# Antibody loops against MORN repeat-containing protein 1

The target is MORN repeat-containing protein 1: MEVAKQNYYVGETSNQLRDGYGVYYYANRFFRYEGDWVKGKKHGHGKLLMKDGSYYEGEFKDGEIDGHGFRKWEATGDNYSGEFLKGEMHGHGVMNYADGSQYRGEFDHNQRHGTGVLTDRGGNEYEGAWYKNKKHGQGVQTFL

Our starting antibody Fv, with the heavy and light chains each numbered sequentially: VH: EVQLVESGGGLIQPGGSLRLSCAASGLFPFAFKMSWVRQAPGKGLEWVSVIRLNRSAKYADSVKGRFTISRDNSKNTLYLQMNSLRAEDTAVYYCARHMIGDDSWGQGTLVTVSS VL: DIQMTQSPSSLSASVGDRVTITCQASQDIYYLVNWYQQKPGKAPKLLIYDADSLYTGVPSRFSGSGSGTDFTFTISSLQPEDIATYYCQQSIINPTTFGQGTRLEIK

The predicted pose of the binder on its target:
């Protein structure tokens, strides 16, 4: 069995900190980050790749996924484009589900929340309120 | 899925100039690194140049001083300005989008430098 | 600059054979090698990245291994559609460099 590898950085530095553009290879080889760095922290635009092919590409702030971006989950086949806060879907975004359905609307803590539109594969829509991923309160169902 | 399309290749005399373009489309079509890689007829792949999002660039020694890579991020277009062309610059020129675990190449555009 | 030396330069094998191609770097590049397949008239396609990671959509008969300076690319059971030229590439520093290629043919 090979002993775990060390973390490794290929890129620009300033004052002995990662700063500018670079690729960071994590010792467990599950994560790899390519992108912008400021004072040793992921900051600006970057891509975080996981070994299963899942990834996030978009904005980072102070080492965290934050701002506008795109995330793909390889295990489910789902993807999301929109706002993130501290690593979570938060704000406005579009989730494309592997089953062909799509949600466009608000998210909070990775959950459909607030106002949004769910369109299924057949084109049927629900537009209305959402709470913790569930249809909630008032809404309009349109059948095709 | 990112799609890259090169254009601007053709026949040129030694000492001439050409500008290659690479249009990128799809979801997140432009990456931190965009590159040009060339392949002379019957030969292997040769890296030519790379440009990053901040527009910093690097060149192979064989083209340094003659070629200039640039990018227009608002148009998702990569350019290669080739000056003082030589017969040994004859090749298919590929543009490529490189990201860790993600790699996209165009179909290539042929540049022929001949009298 | 890092030199990438590929071996063999050409190879002929039968359908079903195990095929092995090697690549040696002129200095330690950790596991930062990619393997590309290029069919005539087409752009290269990434098969393996980081020495041993299979790129999305690539058949499992393709594999890679190695670290440091010595790397191996393997096709476990050669198929007719695997006729191509194969390239290794170091991805640790600019200029990123390719091996000279291995042309693979079917007997």
């Amino acid at each position: 069995m090979e002993v775990a590898k060390q973390n490794y950085y290929v890129g620009e530095t300033s004052n002995q900190l990662r700063d500018g553009y670079g690729v960071y290879y994590y010792a467990n080889r599950f994560f790899r980050y390519e992108g912008d760095w400021v004072k040793g922290k992921k900051h600006g635009h970057g891509k975080l790749l996981m070994k299963d092919g899942s990834y996030y590409e978009g904005e980072f702030k102070d080492g965290e996924i934050d701002g506008h971006g795109f995330r793909k989950w390889e295990a489910t086949g789902d993807n999301y484009s929109g706002e993130f806060l501290k690593g979570e879907m938060h704000g406005h975004g579009v989730m494309n589900y592997a089953d062909g359905s799509q949600y466009r609307g608000e998210f909070d803590h990775n959950q459909r929340h607030g106002t949004g539109v769910l369109t299924d594969r057949g084109g049927n829509e629900y537009e209305g309120a959402w709470y913790k991923n569930k249809k909630h309160g008032q809404g309009v169902q349109t059948f095709l | 899925e990112v799609q890259l399309v090169e254009s601007g290749g053709g026949l040129i005399q030694p000492g001439g100039s050409l500008r290659l373009s690479c249009a990128a489309s799809g979801l997140f079509p432009f990456a931190f690194k965009m590159s040009w890689v060339r392949q002379a007829p019957g030969k292997g792949l040769e890296w030519v140049s790379v440009i990053r999002l901040n527009r910093s660039a690097k060149y192979a020694d064989s083209v340094k001083g003659r070629f200039t890579i640039s990018r227009d991020n608002s148009k998702n277009t990569l350019y290669l300005q080739m000056n003082s062309l030589r017969a040994e610059d004859t090749a298919v020129y590929y543009c490529a989008r490189h990201m860790i675990g993600d790699d996209s190449w165009g179909q290539g555009t042929l540049v022929t430098v001949s009298s | 600059d890092i030199q990438m030396t590929q071996s063999p330069s050409s190879l002929s094998a039968s359908v079903g054979d195990r095929v092995t191609i090697t690549c040696q770097a002129s200095q330690d590049i950790y596991y930062l090698v990619n393997w590309y397949q290029q069919k005539p008239g087409k752009a290269p396609k990434l098969l393996i990245y980081d020495a041993d990671s299979l790129y999305t959509g690539v058949p499992s008969r393709f594999s890679g291994s190695g670290s440091g300076t010595d790397f191996t690319f393997t096709i476990s059971s050669l198929q007719p559609e695997d006729i191509a030229t194969y390239y290794c590439q170091q991805s640790i520093i600019n200029p990123t460099t390719f091996g000279q290629g291995t042309r693979l043919e079917i007997k």

Every structure and binding effect we discuss is computed, and none is measured.

## The light loops and the tip of CDR-H3

We begin with S to N at light position 53, in CDR-L2, and the variant ranks about the same as the start. Both side chains only graze target R29, so the swap has little to act on.

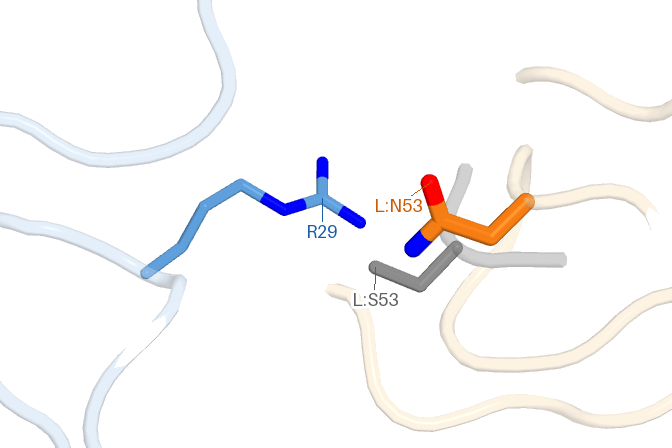
Light S to N at position 53 beside target R29, with the old side chain gray, the new one orange and target residues blue. Dashes in these pictures mark polar contacts in a single prediction; a bond that most other predictions lack is treated as absent in the text.

Now take I to S at heavy position 100, with light mutations Y to K at 30, D to Y at 52 and S to A at 53. The ranking holds level. Heavy I100 packs against target R32 and L49, whereas serine gives up L49 and hydrogen-bonds to R32, E34 and K47. Light K30 still lies against target Y8, light Y52 replaces a salt bridge to target R29 with packing, and light A53 has no lasting contact. Gains and losses may cancel, and we keep the starting design.

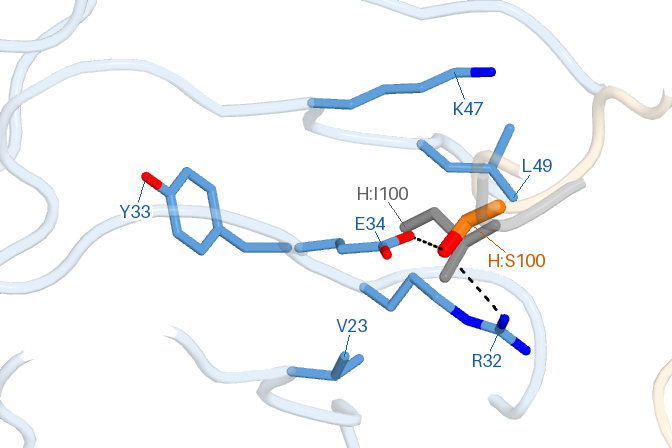
Heavy I to S at position 100, near target R32, E34, K47 and L49.

With L to G at light position 32, in CDR-L1, predicted affinity increases sharply. Leucine rests against target Y8 and Y25, while glycine only brushes Y25, and light Y30 gains a hydrogen bond to the backbone of target Q6. Why would losing a side chain help? Perhaps the loop settles more comfortably against the target's tyrosines without that bulk. This variant becomes the current lead.

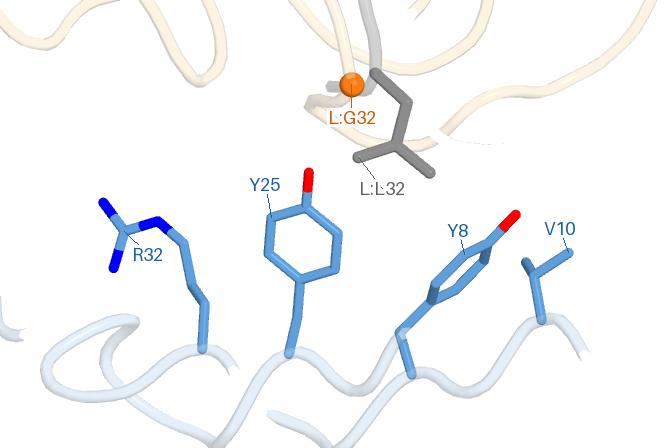
Light L to G at position 32, facing target Y8, V10, Y25 and R32.

T to G at light position 56 leaves the ranking essentially unchanged. Threonine's hydrogen bond to target E74 disappears, so that bond seems to contribute little. The current lead stays.

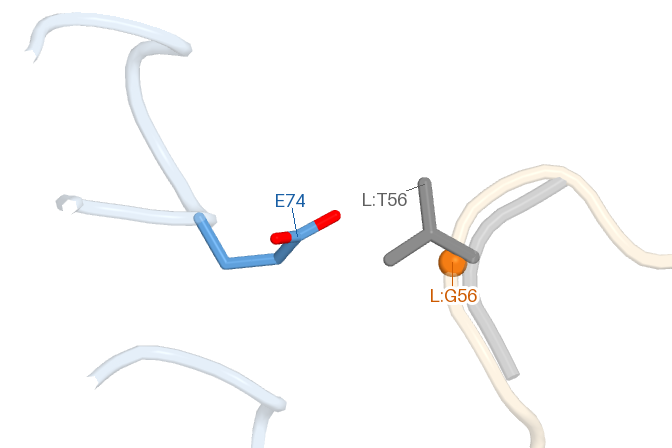
Light T to G at position 56, beside target E74.

## Around the target's K47 and Y8

Next comes M to T at heavy position 99, in CDR-H3, which ranks level with the current lead. Methionine packs along target E34 and K47, while threonine's hydroxyl bonds to K47. It looks like an even trade, and we keep methionine.

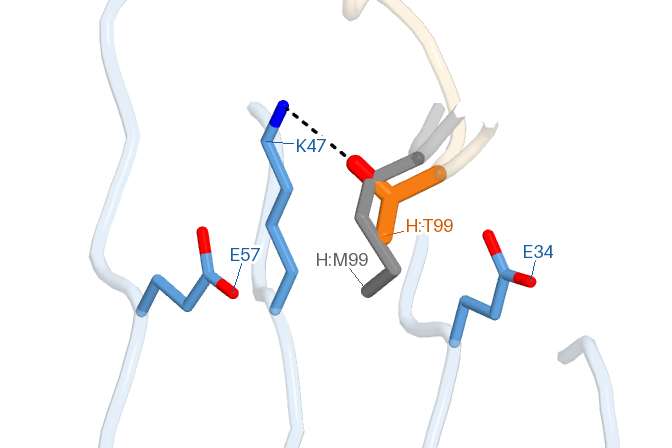
Heavy M to T at position 99, near target E34, K47 and E57.

For Y to D at light position 30, predicted affinity decreases. Tyrosine lies against target Y8 and Y25 and bonds to the Q6 backbone, but aspartate retains only Y8. A short, charged side chain is probably a poor match for these rings. Lysine was tolerated here, though in a combination and before light G32.

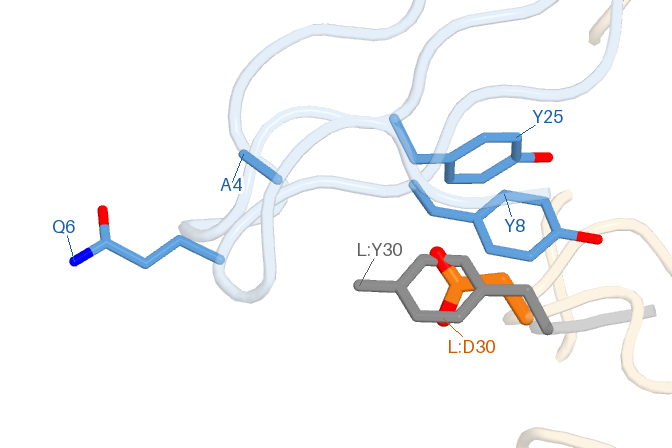
Light Y to D at position 30, near target Q6, Y8 and Y25.

Let us combine heavy L to W at 53 and M to T at 99 with light S to I at 91 and I to V at 92. This variant ranks better. In CDR-H2, tryptophan keeps leucine's packing on target H45 and adds a hydrogen bond, as its ring NH allows. Heavy T99 again bonds to target K47. In CDR-L3, I91 just reaches target V23, where serine had no steady partner, and V92 keeps target V10 and V23 but loses Y25. T99 was neutral alone, and we cannot apportion the credit. All four mutations enter the current lead.

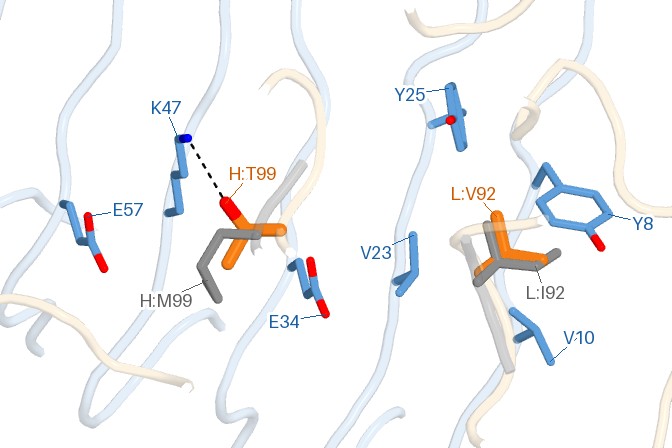
Light I to V at position 92 and heavy M to T at position 99, with target V10, V23, Y25, E34 and K47.

## CDR-H1 and CDR-H3 on the central strands

Consider heavy F to L at position 32, alongside light D to R at 28, Y to W at 31 and S to T at 53. The combination ranks worse. Heavy F32 spreads across target E34, G35, H45, G46, K47 and E57, where the glycines leave room for a flat ring. Leucine picks up target Y21 but loses H45, K47 and the packing on E57. Light R28 drops the backbone bond that D28 makes to target Y8. Light W31 keeps tyrosine's partners, target Y25 and R29, and light 53 stays out of contact. Either loss could matter, but neither is isolated.

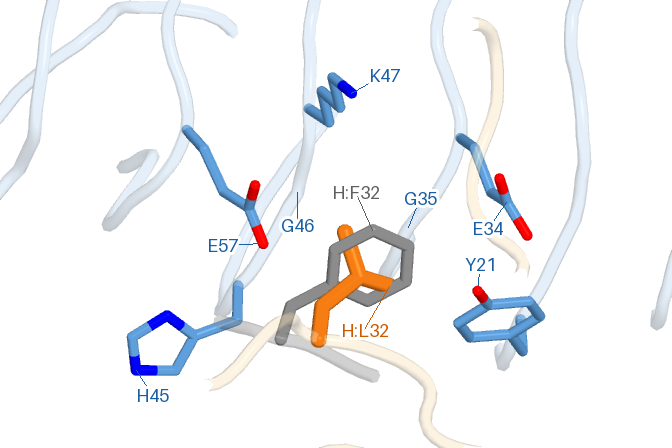
Heavy F to L at position 32, over target Y21, E34, G35, H45, G46, K47 and E57.

Predicted affinity decreases with F to P at heavy position 28. Phenylalanine has no persistent contact in the current lead, while proline packs against target F70, so contacts do not explain the result. Proline may constrain CDR-H1 unfavorably.

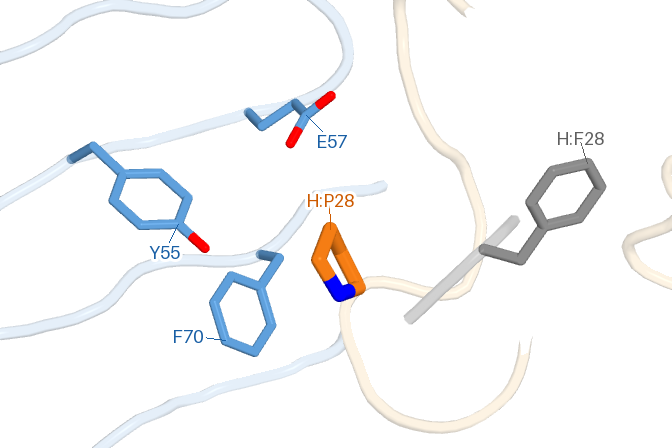
Heavy F to P at position 28 near target Y55, E57 and F70, with the old binder laid onto the new pose.

T to N at heavy position 99 ranks worse than the current lead. Threonine's bond to target K47 is lost, and asparagine only skims E34, K47 and E57. Polarity alone seems insufficient, since asparagine supplies neither that bond nor methionine's packing.

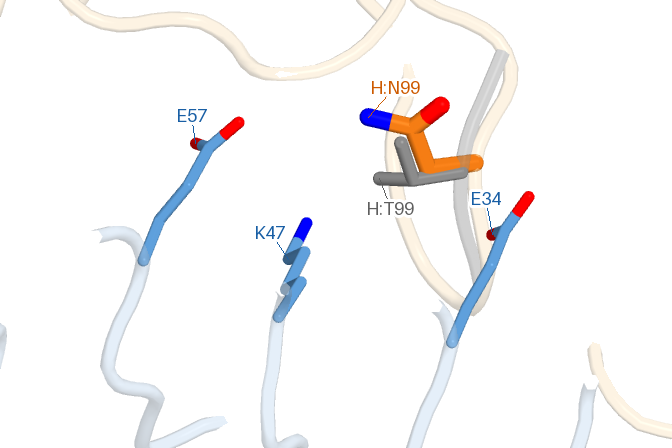
Heavy T to N at position 99, near target E34, K47 and E57.

Now pair heavy T to F at 99 and I to L at 100 with light D to T at 52 and I to V at 93. Predicted affinity decreases. Heavy F99 rests on target K47 without a hydrogen bond. Heavy L100 still packs against target R32 and L49 but loses isoleucine's backbone bonds to E34 and K47. Light T52 turns the salt bridge with target R29 into a hydrogen bond, while light V93 stays on target V10. The lost polar contacts are plausible causes, though we cannot separate them.

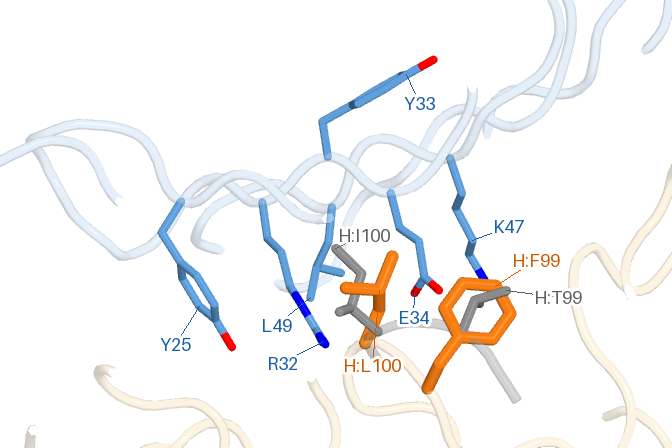
Heavy I to L at position 100 and T to F at position 99, near target R32, E34, K47 and L49.

With F to P at heavy position 32, the variant ranks worse. The ring's broad footprint shrinks to target G46, and the backbone bond to target E57 disappears. Neighboring heavy K33 also loses its salt bridge to target E34. Both lost coverage and a distorted loop could contribute.

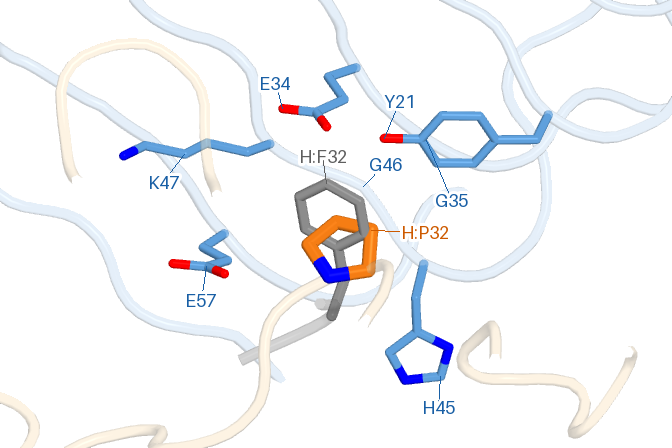
Heavy F to P at position 32, over target E34, G35, H45, G46, K47 and E57.

## CDR-H2 and the edges of the interface

With H to I at heavy position 98, predicted affinity increases. Histidine only grazes target E34, and isoleucine has no steady target contact. Elsewhere, heavy F32 regains target Y21 and heavy K58 forms a salt bridge with target E12. The effect may be indirect, through the shape of CDR-H3. This becomes the current lead.

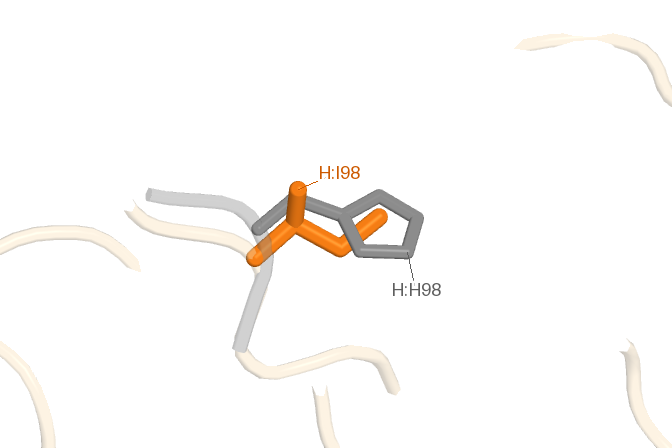
Heavy H to I at position 98, with no target residue close enough to draw.

Next we take heavy N to Y at 54 and G to L at 101, plus light Y to W at 30 and N to W at 94. The variant ranks far worse. Heavy Y54 and L101 turn glancing contacts into packing on target H45 and L49, respectively. Light W30 keeps target Y8 and Y25, while light W94 loses asparagine's faint contact with target Y21. Meanwhile, heavy T99 loses its bond to target K47, and heavy K58 its bridge to target E12. The added bulk may displace the loops, but no single mutation can be blamed.

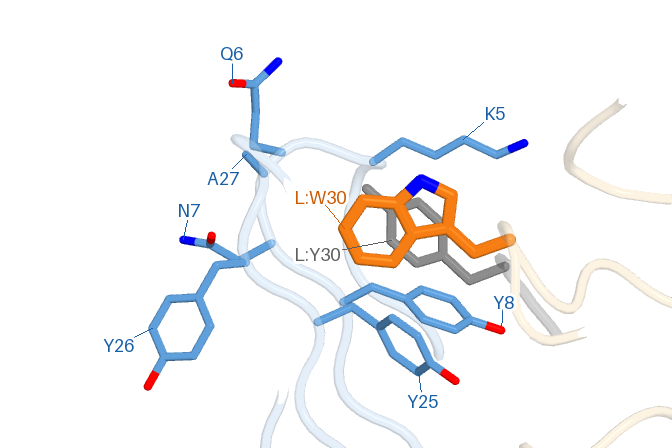
Light Y to W at position 30, near target Q6, Y8 and Y25.

R to S at heavy position 52 ranks worse. Arginine lies along target Y21 and pairs with target D36, and serine is too short for either job. Heavy F32 and K58 lose contacts too, suggesting that arginine helps seat its neighbors.

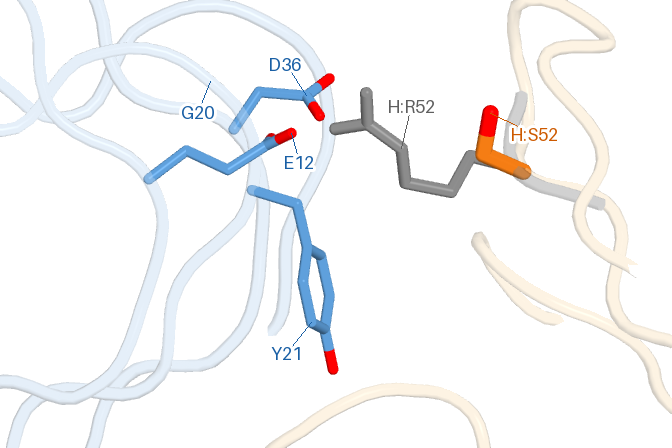
Heavy R to S at position 52, near target E12, Y21 and D36.

For I to M at light position 93, predicted affinity holds steady. Both hydrophobic side chains cover target V10, which seems undemanding about shape. We keep isoleucine.

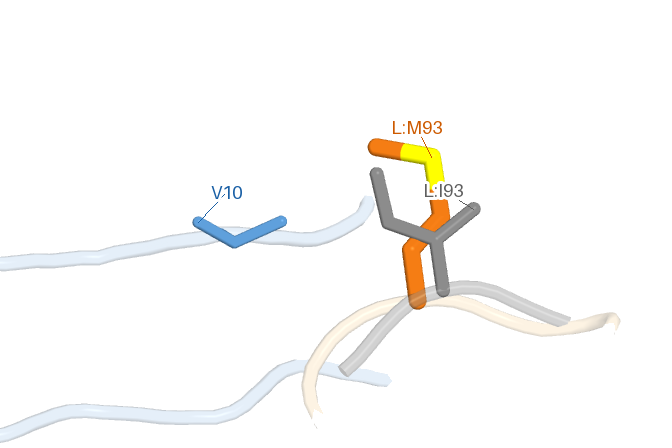
Light I to M at position 93, against target V10.

S to T at light position 53 ranks about the same. Serine brushes target R32 and threonine brushes target R29, with neither holding firmly. The current lead stays.

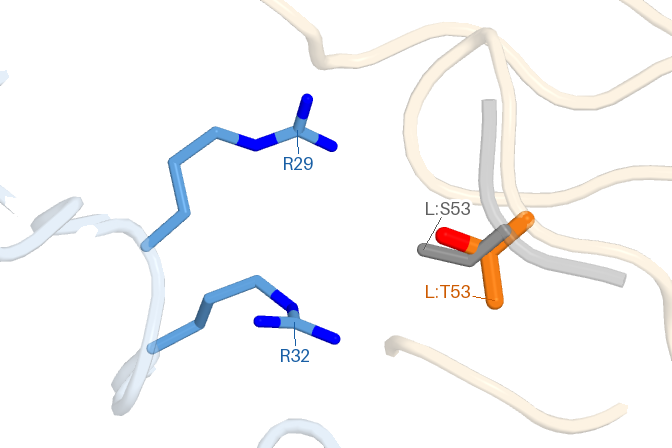
Light S to T at position 53, near target R29 and R32.

## The whole interface

The best design ranks far better than the start and has a confidently predicted interface. It carries heavy W53, I98 and T99 with light G32, I91 and V92.

Its sequence is: VH: EVQLVESGGGLIQPGGSLRLSCAASGLFPFAFKMSWVRQAPGKGLEWVSVIRWNRSAKYADSVKGRFTISRDNSKNTLYLQMNSLRAEDTAVYYCARITIGDDSWGQGTLVTVSS VL: DIQMTQSPSSLSASVGDRVTITCQASQDIYYGVNWYQQKPGKAPKLLIYDADSLYTGVPSRFSGSGSGTDFTFTISSLQPEDIATYYCQQIVINPTTFGQGTRLEIK

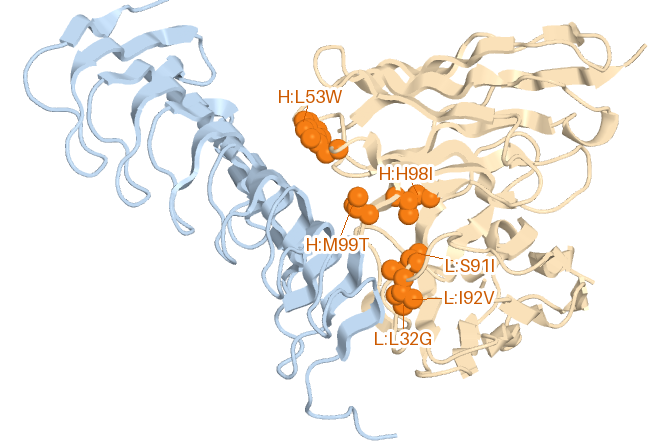
The final complex, with the target pale blue, the binder pale orange and side chains that differ from the start as orange spheres.

So what does this target want? The predictions favor a flat aromatic at heavy 32 over target G35 and G46, and a long, positive side chain at heavy 52 for target Y21 and D36. At heavy 99, threonine or methionine suits target K47, and heavy 98 prefers isoleucine to histidine. On the light chain, they favor glycine at 32, with tyrosine at 30 against target Y8 and Y25.

The modelled interface also pairs heavy K33, K58 and R97 with target E34, E12 and E57, and light D50 and D52 with target R32 and R29. Heavy W53 meets target H45, heavy I100 meets target L49, and hydrophobic light 92 and 93 cover target V10, though these contacts are not individually shown to be necessary. Light 53 and 56 appear permissive.

The predictions argue against proline at heavy 28 or 32, serine at heavy 52, asparagine at heavy 99, aspartate at light 30, leucine at light 32, and enlarging several side chains at once.